# Substitutions in a minibinder against a HicB family antitoxin

Target, a Pseudomonadaceae HicB family antitoxin (possibly a single domain): MSRRALASVASDQEVAVPYQVSLSPEVAEAVRTSIDHSKQSWPEWVDLAISRLMRESKEERENLLADPKPGSRSGKQTLSFRIYPSTLQQIRQLAKENRSNMHTVLSHAFFMHALSTDLSA

Starting binder, 67 residues: SSFEELSDEEFDLFLEYIENNPEEKAQYEEFMEAFGSLVDNGDDTEEEYLKEMQEFILEVLAEALAQ

Folding the sequences together gives this model.
Amino acid sequence: MSRRALASVASDQEVAVPYQVSLSPEVAEAVRTSIDHSKQSWPEWVDLAISRLMRESKEERENLLADPKPGSRSGKQTLSFRIYPSTLQQIRQLAKENRSNMHTVLSHAFFMHALSTDLSA
Amino acid sequence: SSFEELSDEEFDLFLEYIENNPEEKAQYEEFMEAFGSLVDNGDDTEEEYLKEMQEFILEVLAEALAQ
């Protein structure tokens, strides 16, 4: 057992922090629908979305994250939420490992997780 | 109370409040811009900056709840 795991057991629940992402209106609506139906808090929902992305094979992640998009004229929505610091660290690590950026990782994770919960209906 | 106990609903209330309070909104946007940069770079000072941002949010939320 690692030293971090022991510290985690001995302390209170991790304190979520403010964060935000810009999404197309279609993706933002799907995300809002998904979290509303799940009855989860934002930090819980986001953590699951990132965990799903981490369970994909290395090749699949590379394919999904390889195309960081430059600025767009489309009207994107800013979605503000709270996120666990450990989840933020996972996003940063995934961005580095895949030669991508945190916005792309987060956007993709949100879309894929929202899609997966829609399919379970 | 503390940021540790802040719910999504309380955070949403804070966000709604600053939409109608330009000085607080501008300060929040400054916090988010700086924090985002520190997170992107993995800067060791992000934890200290986060504490300042959390303190600001709690102070503003207390003001919003007093209304």
């Amino acid at each position: 057992m690692s030293r971090r795991a022991l510290a985690s057991v001995a302390s209170d629940q991790e304190v979520a922090v403010p964060y935000q992402v810009s999404l197309s209106p279609e993706v933002a609506e799907a995300v809002r629908t998904s979290i509303d139906h799940s009855k989860q808090s934002w930090p819980e929902w986001v953590d699951l979305a990132i965990s799903r992305l981490m369970r994909e094979s290395k090749e699949e992640r590379e394919n999904l994250l390889a195309d960081p998009k430059p600025g767009s004229r489309s009207g994107k929505q800013t979605l503000s939420f709270r996120i666990y610091p450990s989840t933020l660290q996972q996003i940063r690590q995934l961005a580095k490992e895949n030669r991508s950026n945190m916005h792309t990782v987060l956007s993709h994770a949100f879309f894929m997780h929202a899609l997966s919960t829609d399919l379970s209906a | 109370s503390s940021f540790e106990e802040l719910s999504d609903e309380e955070f949403d209330l804070f966000l709604e409040y600053i939409e109608n309070n330009p000085e607080e909104k501008a300060q929040y946007e400054e916090f988010m811009e700086a924090f985002g940069s520190l997170v992107d770079n993995g800067d060791d000072t992000e934890e200290e900056y986060l504490k300042e941002m959390q303190e600001f949010i709690l102070e503003v939320l207390a003001e919003a709840l007093a209304q």

The target site comprised strand residues V17–Q20 and S80–R82, helix residues W42, P43, L88, R92 and M102, and loop residues E14–A16, S41 and N101. The binder had three helices and an N-terminal loop. All structures and binding outcomes here were computed, not measured. Each variant was made from, and compared with, the template: the best design up to that point, initially the starting binder.

## 1. E4→Q + F35→L

In the binder, loop residue E4 rested on target V15, and F35 in helix 2 on target V17. The variant was predicted to bind far less tightly than the template. Q4 only grazed V15, L35 moved to target Y19, and the binder shifted, costing its D8 a hydrogen bond to the backbone of target W42. The smaller leucine may have seated helix 2 differently, although either substitution could have been responsible.

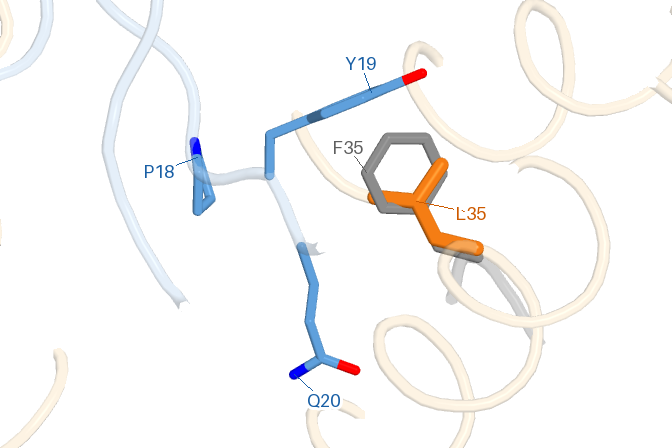
F35→L near target P18, Y19 and Q20, with the template laid onto the new pose (old side chain gray, new orange, target residues blue). Here and below, any dashes link polar atoms that lie close in one sampled model; the text goes by what most predictions agree on, which may be fewer bonds.

## 2. F11→W

Binder F11, in helix 1, lay against target P18, F81 and R82. Following F11→W, the target was expected to be bound worse. Tryptophan kept P18 and R82 but lost F81, and binder D8 lost its hold on target S41 and W42. The larger ring probably fitted poorly and displaced the start of the helix.

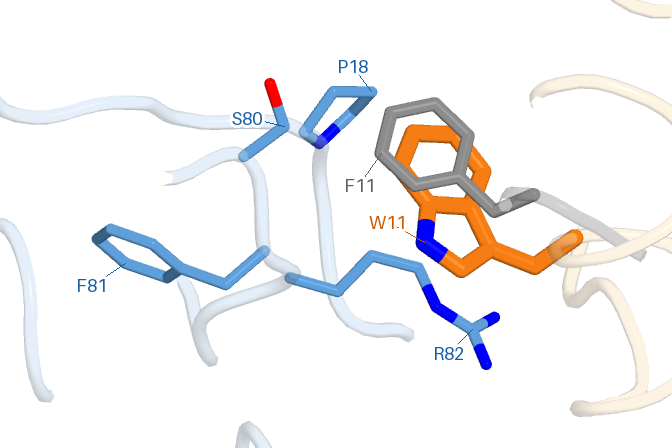
F11→W with target P18, S80, F81 and R82.

## 3. Y28→R

Binder Y28, in helix 2, only brushed target P18. In the model, the Y28→R variant lost much of its affinity. No reliable binding arrangement emerged. So faint a contact hardly explained the loss; the ring may have supported the binder's own packing, which a flexible, charged arginine would do poorly.

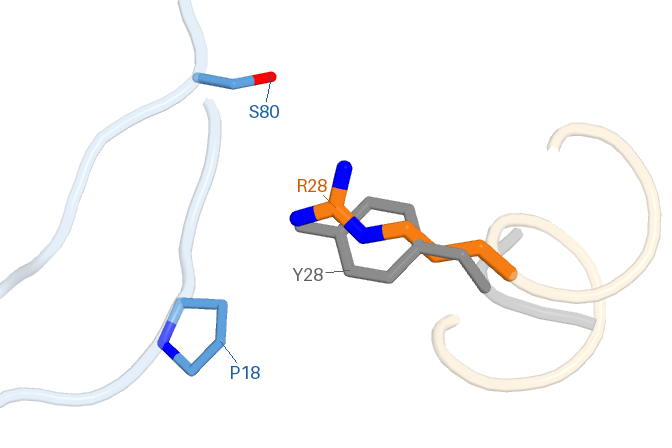
Y28→R laid onto the template's pose, near target P18 and S80.

## 4. L6→P + S7→E

In the binder's loop, L6 made a backbone hydrogen bond to target R82, which S7 grazed. By the model's reckoning, the variant was a much weaker binder. P6 kept the bond, but E7 had no stable contact, the binder shifted, and its F3 and E4 left target P18 and V15. Proline's restricted backbone may have redirected the loop, though its effect was not separated from the glutamate's.

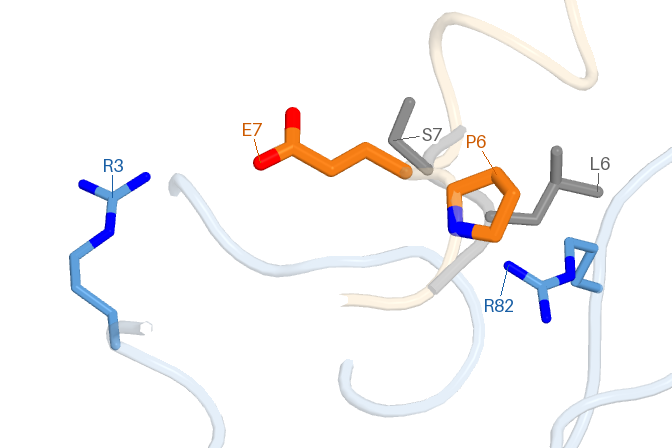
L6→P + S7→E with target R3 and R82.

## 5. Y28→I

Here isoleucine replaced binder Y28, the tyrosine at the edge of target P18. With Y28→I, the predicted interaction was severely undermined. The binder could not be placed with confidence. Hydrophobicity alone evidently did not suffice, suggesting that tyrosine's shape or hydroxyl mattered.

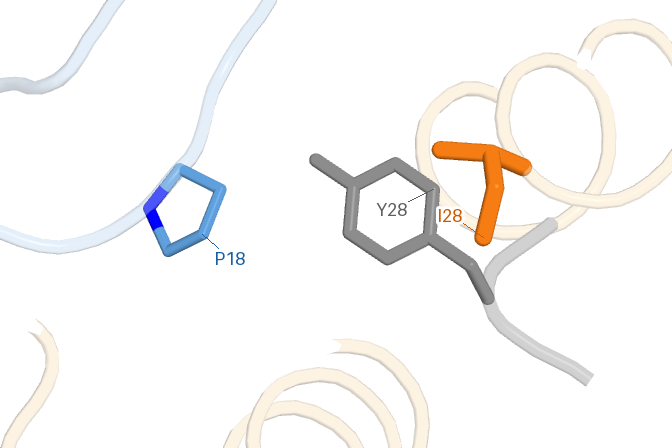
Y28→I beside target P18.

## 6. F35→L + L50→Y

Binder F35 and L50, from helices 2 and 3, both pressed on target V17. Introducing the pair greatly decreased the computed affinity. The model found no dependable docking. Shrinking one side chain and enlarging the other may have spoiled the fit around the valine. Both F35→L variants fared badly, but each carried another substitution.

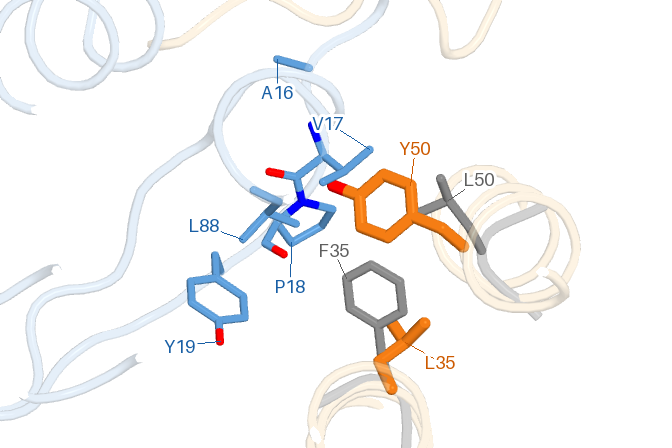
F35→L + L50→Y laid onto the template's pose, near target A16–Y19 and L88.

## 7. D40→E

Binder D40, in helix 2, made only glancing contact with target Y19, R92 and M102. The D40→E variant was predicted to bind more tightly and became the template. Glutamate settled against M102. Its extra methylene probably supplied reach and nonpolar surface while preserving a negative charge near R92.

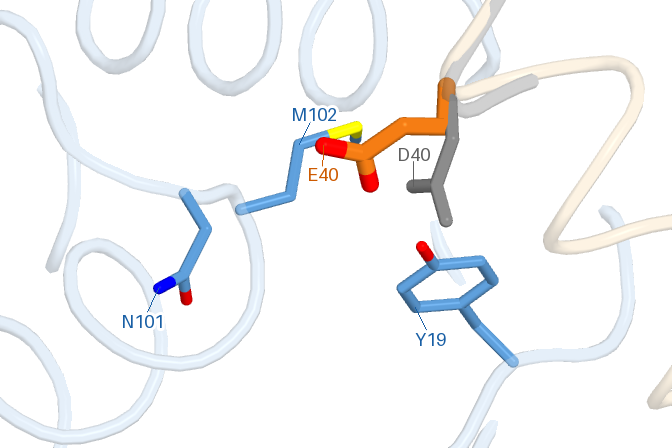
D40→E with target Y19, N101 and M102.

## 8. Q54→E

Binder Q54, in helix 3, skimmed target V15, A16 and V17. Following Q54→E, the target was expected to be bound far worse. The binder's position became uncertain. Glutamate is nearly the same shape but is charged and cannot donate hydrogen bonds, which may have suited this nonpolar stretch and its backbone carbonyls poorly.

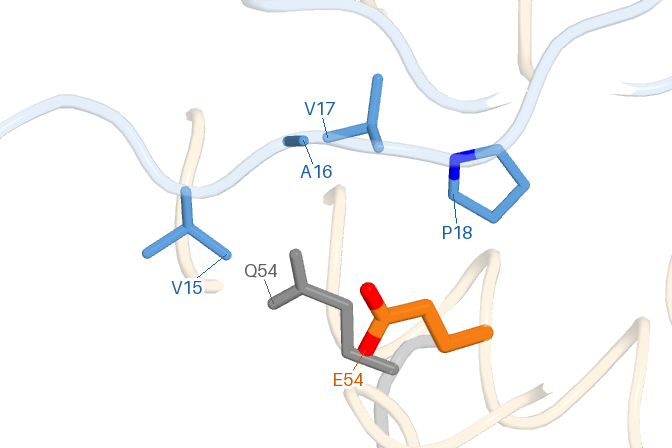
Q54→E with target V15–P18.

## 9. E40→A + I57→V

Binder E40 lay against target M102, and I57 in helix 3 against target P18. The variant suffered a large loss of modelled affinity. No convincing complex was obtained. Both substitutions shortened a contacting side chain, so lost packing at either site was a plausible cause.

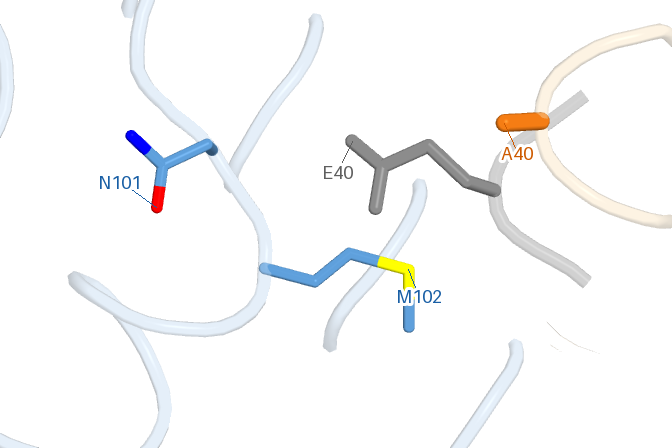
E40→A laid onto the template's pose, near target N101 and M102.

## 10. L6→R

Binder L6 was hydrogen-bonded to target R82 through its backbone. By the model's reckoning, the L6→R variant was about as good a binder as the template, which was retained. R6 made no lasting contact, and binder F3 and E4 also came away from the target, while binder E46 gained a salt bridge to target R92. Either the loop contacts were worth little or the bridge offset them.

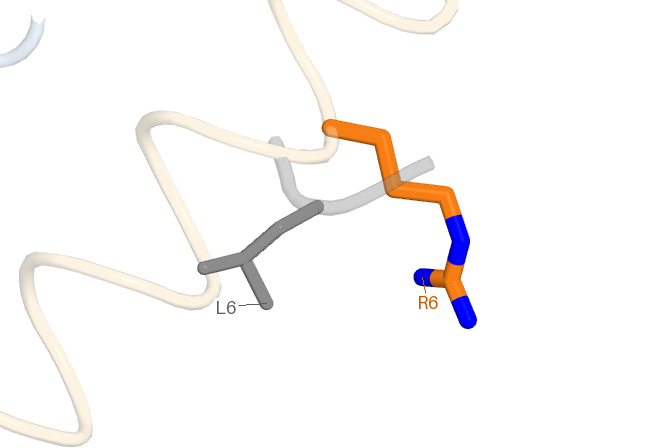
L6→R, with the template laid onto the new pose and no target residue close enough to draw.

## 11. Y28→W + E40→K

Binder Y28 lightly touched target P18 and S80, and E40 rested on target M102. Together, the substitutions strongly undermined the predicted interaction. W28 packed against P18, but binder I57 lost that contact, and K40 merely skirted target R92 and M102. Tryptophan may have crowded out I57, and lysine may have been repelled by R92; the effects were not separated.

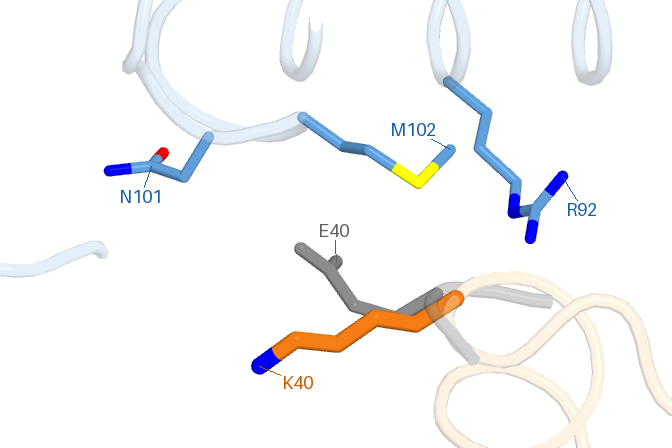
E40→K with target R92, N101 and M102.

## 12. N20→D + G36→Q

Binder N20, in helix 1, had no persistent target contact, and G36 in helix 2 barely reached target Y19. Introducing the pair increased the computed affinity, and this variant became the template. Q36 lay against Y19 and hydrogen-bonded to the backbone of target Q20. Binder E40 gained a hydrogen bond to the backbone of target M102, although binder F35 left target V17. Because D20 remained out of contact, glutamine filling the space beside Y19 was the likelier explanation, but neither substitution was tested alone.

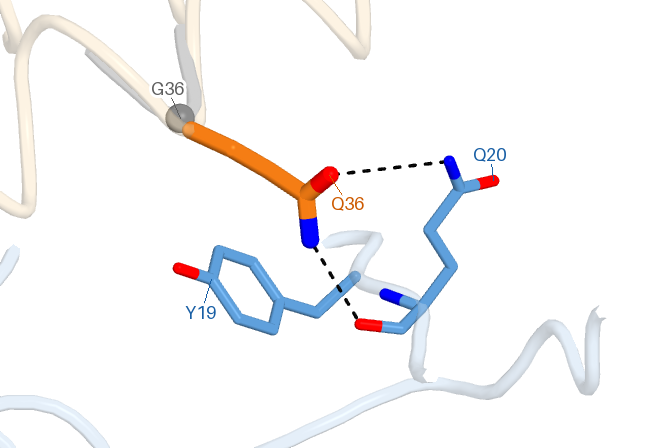
G36→Q with target Y19 and Q20.

## 13. F11→T + L50→M

Binder F11 sat against target P18, S80, F81 and R82, and L50 against target V17. The variant was predicted to bind much less tightly. M50 kept V17, whereas T11 only grazed R82, and binder I57 lost target P18. Threonine was probably too small for the ring's place, though methionine may have contributed.

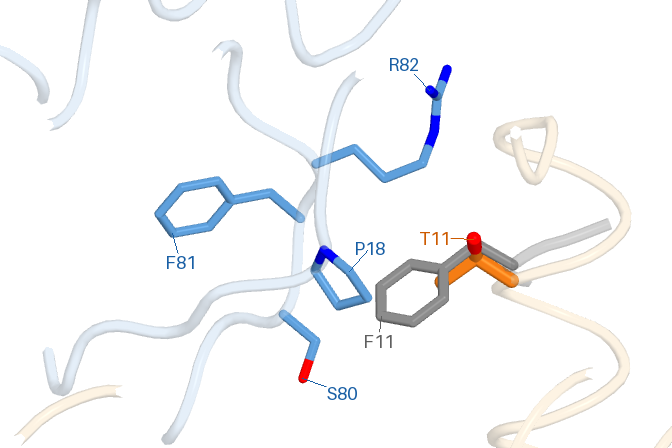
F11→T with target P18, S80, F81 and R82.

## 14. S7→D + L50→E

Binder S7 brushed target R82, and L50 covered target V17. Following these substitutions, the target was expected to be bound worse. Both positions kept their contacts. Binder F35 regained V17 and binder Q54 hydrogen-bonded to the backbone of target A16, but binder E40 lost its bond to target M102. That loss, or placing a charge against valine, may have outweighed the gains.

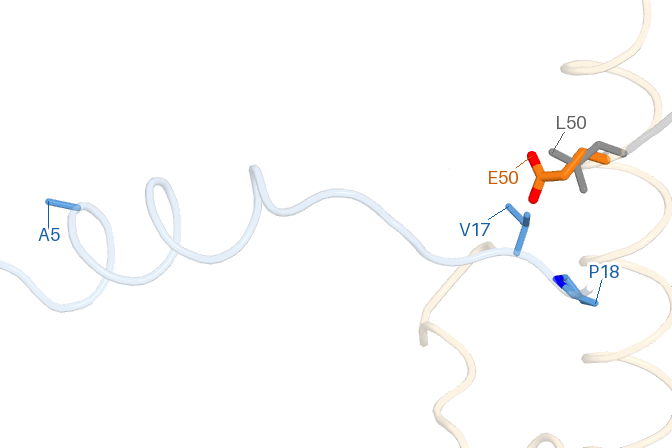
L50→E with target A5, V17 and P18.

## 15. L6→I

The contact of binder L6 was its backbone bond to target R82. The L6→I variant roughly kept its modelled affinity, and the template stood. The bond persisted, as was reasonable for a conservative side-chain change at a main-chain contact.

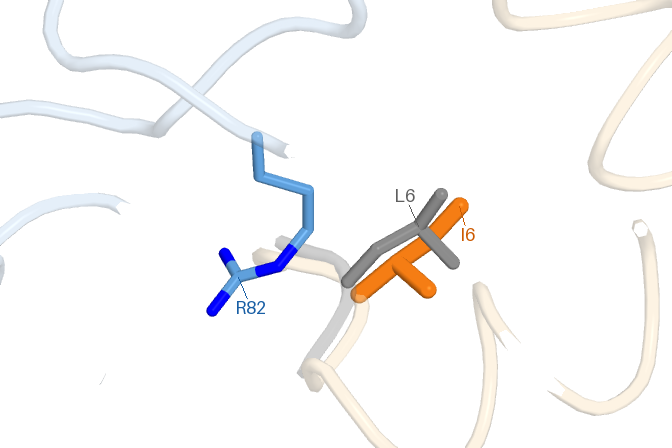
L6→I beside target R82.

## 16. E4→P + E63→L

Neither binder E4 nor E63, in helix 3, touched the target steadily in this template. By the model's reckoning, the variant bound about equally well, and it was not adopted. P4 grazed target V15 and L63 made no stable contact, suggesting that both positions were peripheral.

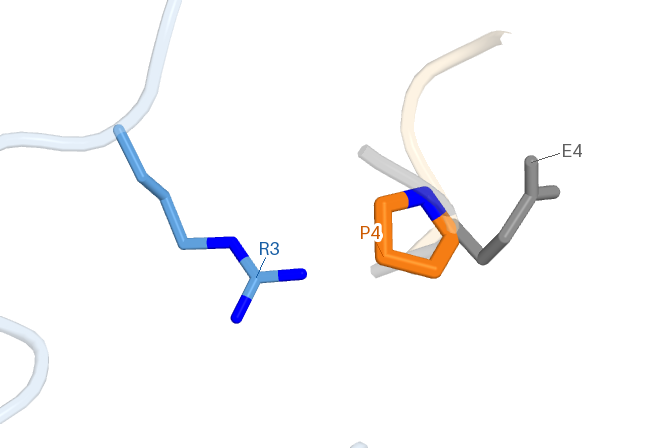
E4→P near target R3.

## 17. E5→D + S7→K

In the binder's loop, E5 rested on target V15 and S7 skimmed target R82. The substitutions left the predicted interaction essentially undisturbed, and the template was kept. The shorter D5 lost V15, and K7 still only skimmed R82. Neither contact appeared to contribute much.

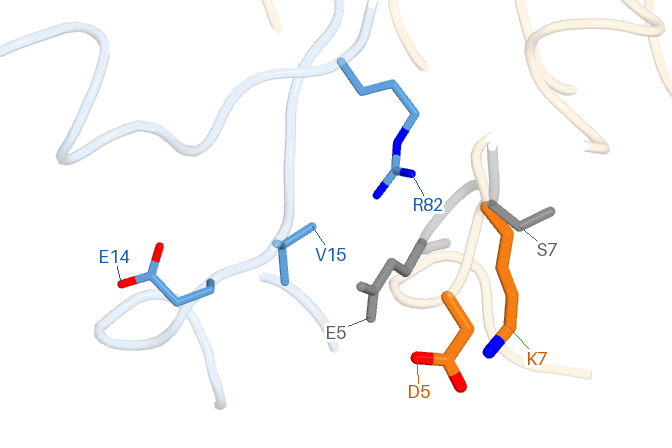
E5→D + S7→K with target E14, V15 and R82.

## 18. L6→I + E46→A

Binder L6 held its backbone bond to target R82, and E46 in helix 3 formed a salt bridge with target R92. Introducing the pair left the computed affinity about unchanged, so the template remained. I6 kept the bond, while A46 lost the bridge. Since L6→I alone was neutral, the bridge seemed dispensable, perhaps because water competes well with surface ion pairs.

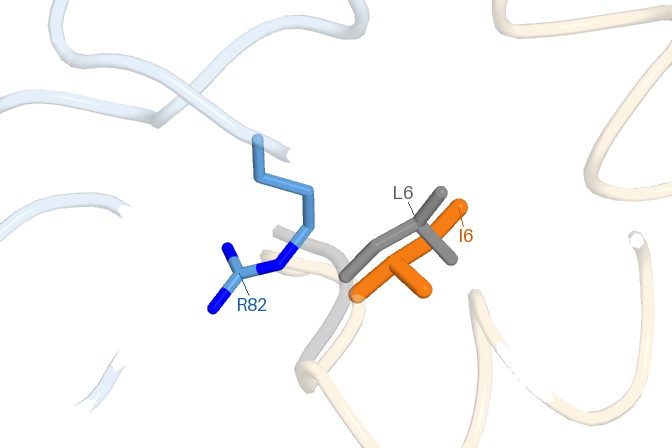
L6→I beside target R82.

## 19. E4→P

Binder E4, without a steady target contact, was here replaced alone. The E4→P variant was predicted to bind about as well as the template, which was retained. P4 likewise made no lasting contact, and this part of the loop apparently tolerated a rigid residue.

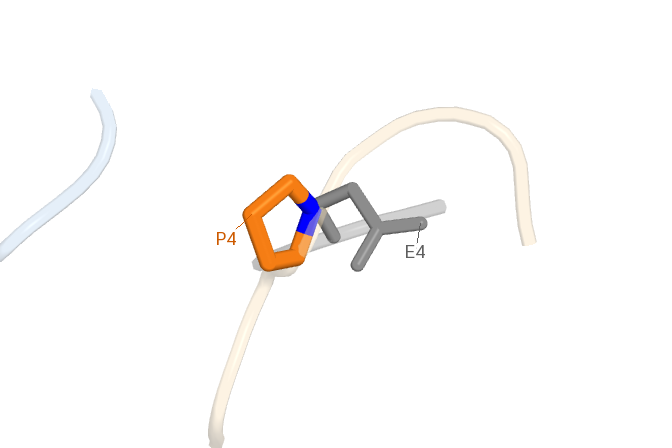
E4→P, with no target residue close enough to draw.

## Final design and requirements of the site

The best design was variant 12, carrying N20→D + G36→Q + D40→E. It had a confidently modelled interface and was predicted to bind far better than the starting binder.

Final binder: SSFEELSDEEFDLFLEYIEDNPEEKAQYEEFMEAFQSLVENGDDTEEEYLKEMQEFILEVLAEALAQ

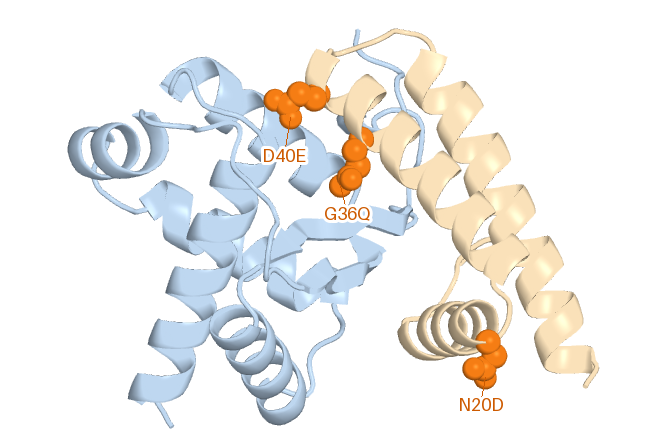
The final complex, with the target pale blue, the binder pale orange and side chains differing from the start as orange spheres.

The predictions favored nonpolar cover for the target's V17–Y19 strand, supplied by binder M32, F35, L50, M53 and I57. They favored phenylalanine at binder position 11, against target P18 and S80–R82, over tryptophan and probably over threonine. At the polar edges, they favored glutamate over aspartate at binder position 40, reaching target M102, and probably glutamine at 36, spanning target Y19 and the Q20 backbone. Binder D8 (against target S41, W42 and R82), L15 (target S80) and V39 (target L88, R92 and M102) also carried the interface but were never varied.

The predictions argued against replacing binder Y28 or making Q54 acidic, despite their faint contacts. On evidence from paired substitutions only, they also disfavored leucine at 35, alanine or lysine at 40, valine at 57, departures from leucine at 50, and L6→P + S7→E. Most other changes in the binder's N-terminal loop, and those at E46 and E63, made little predicted difference.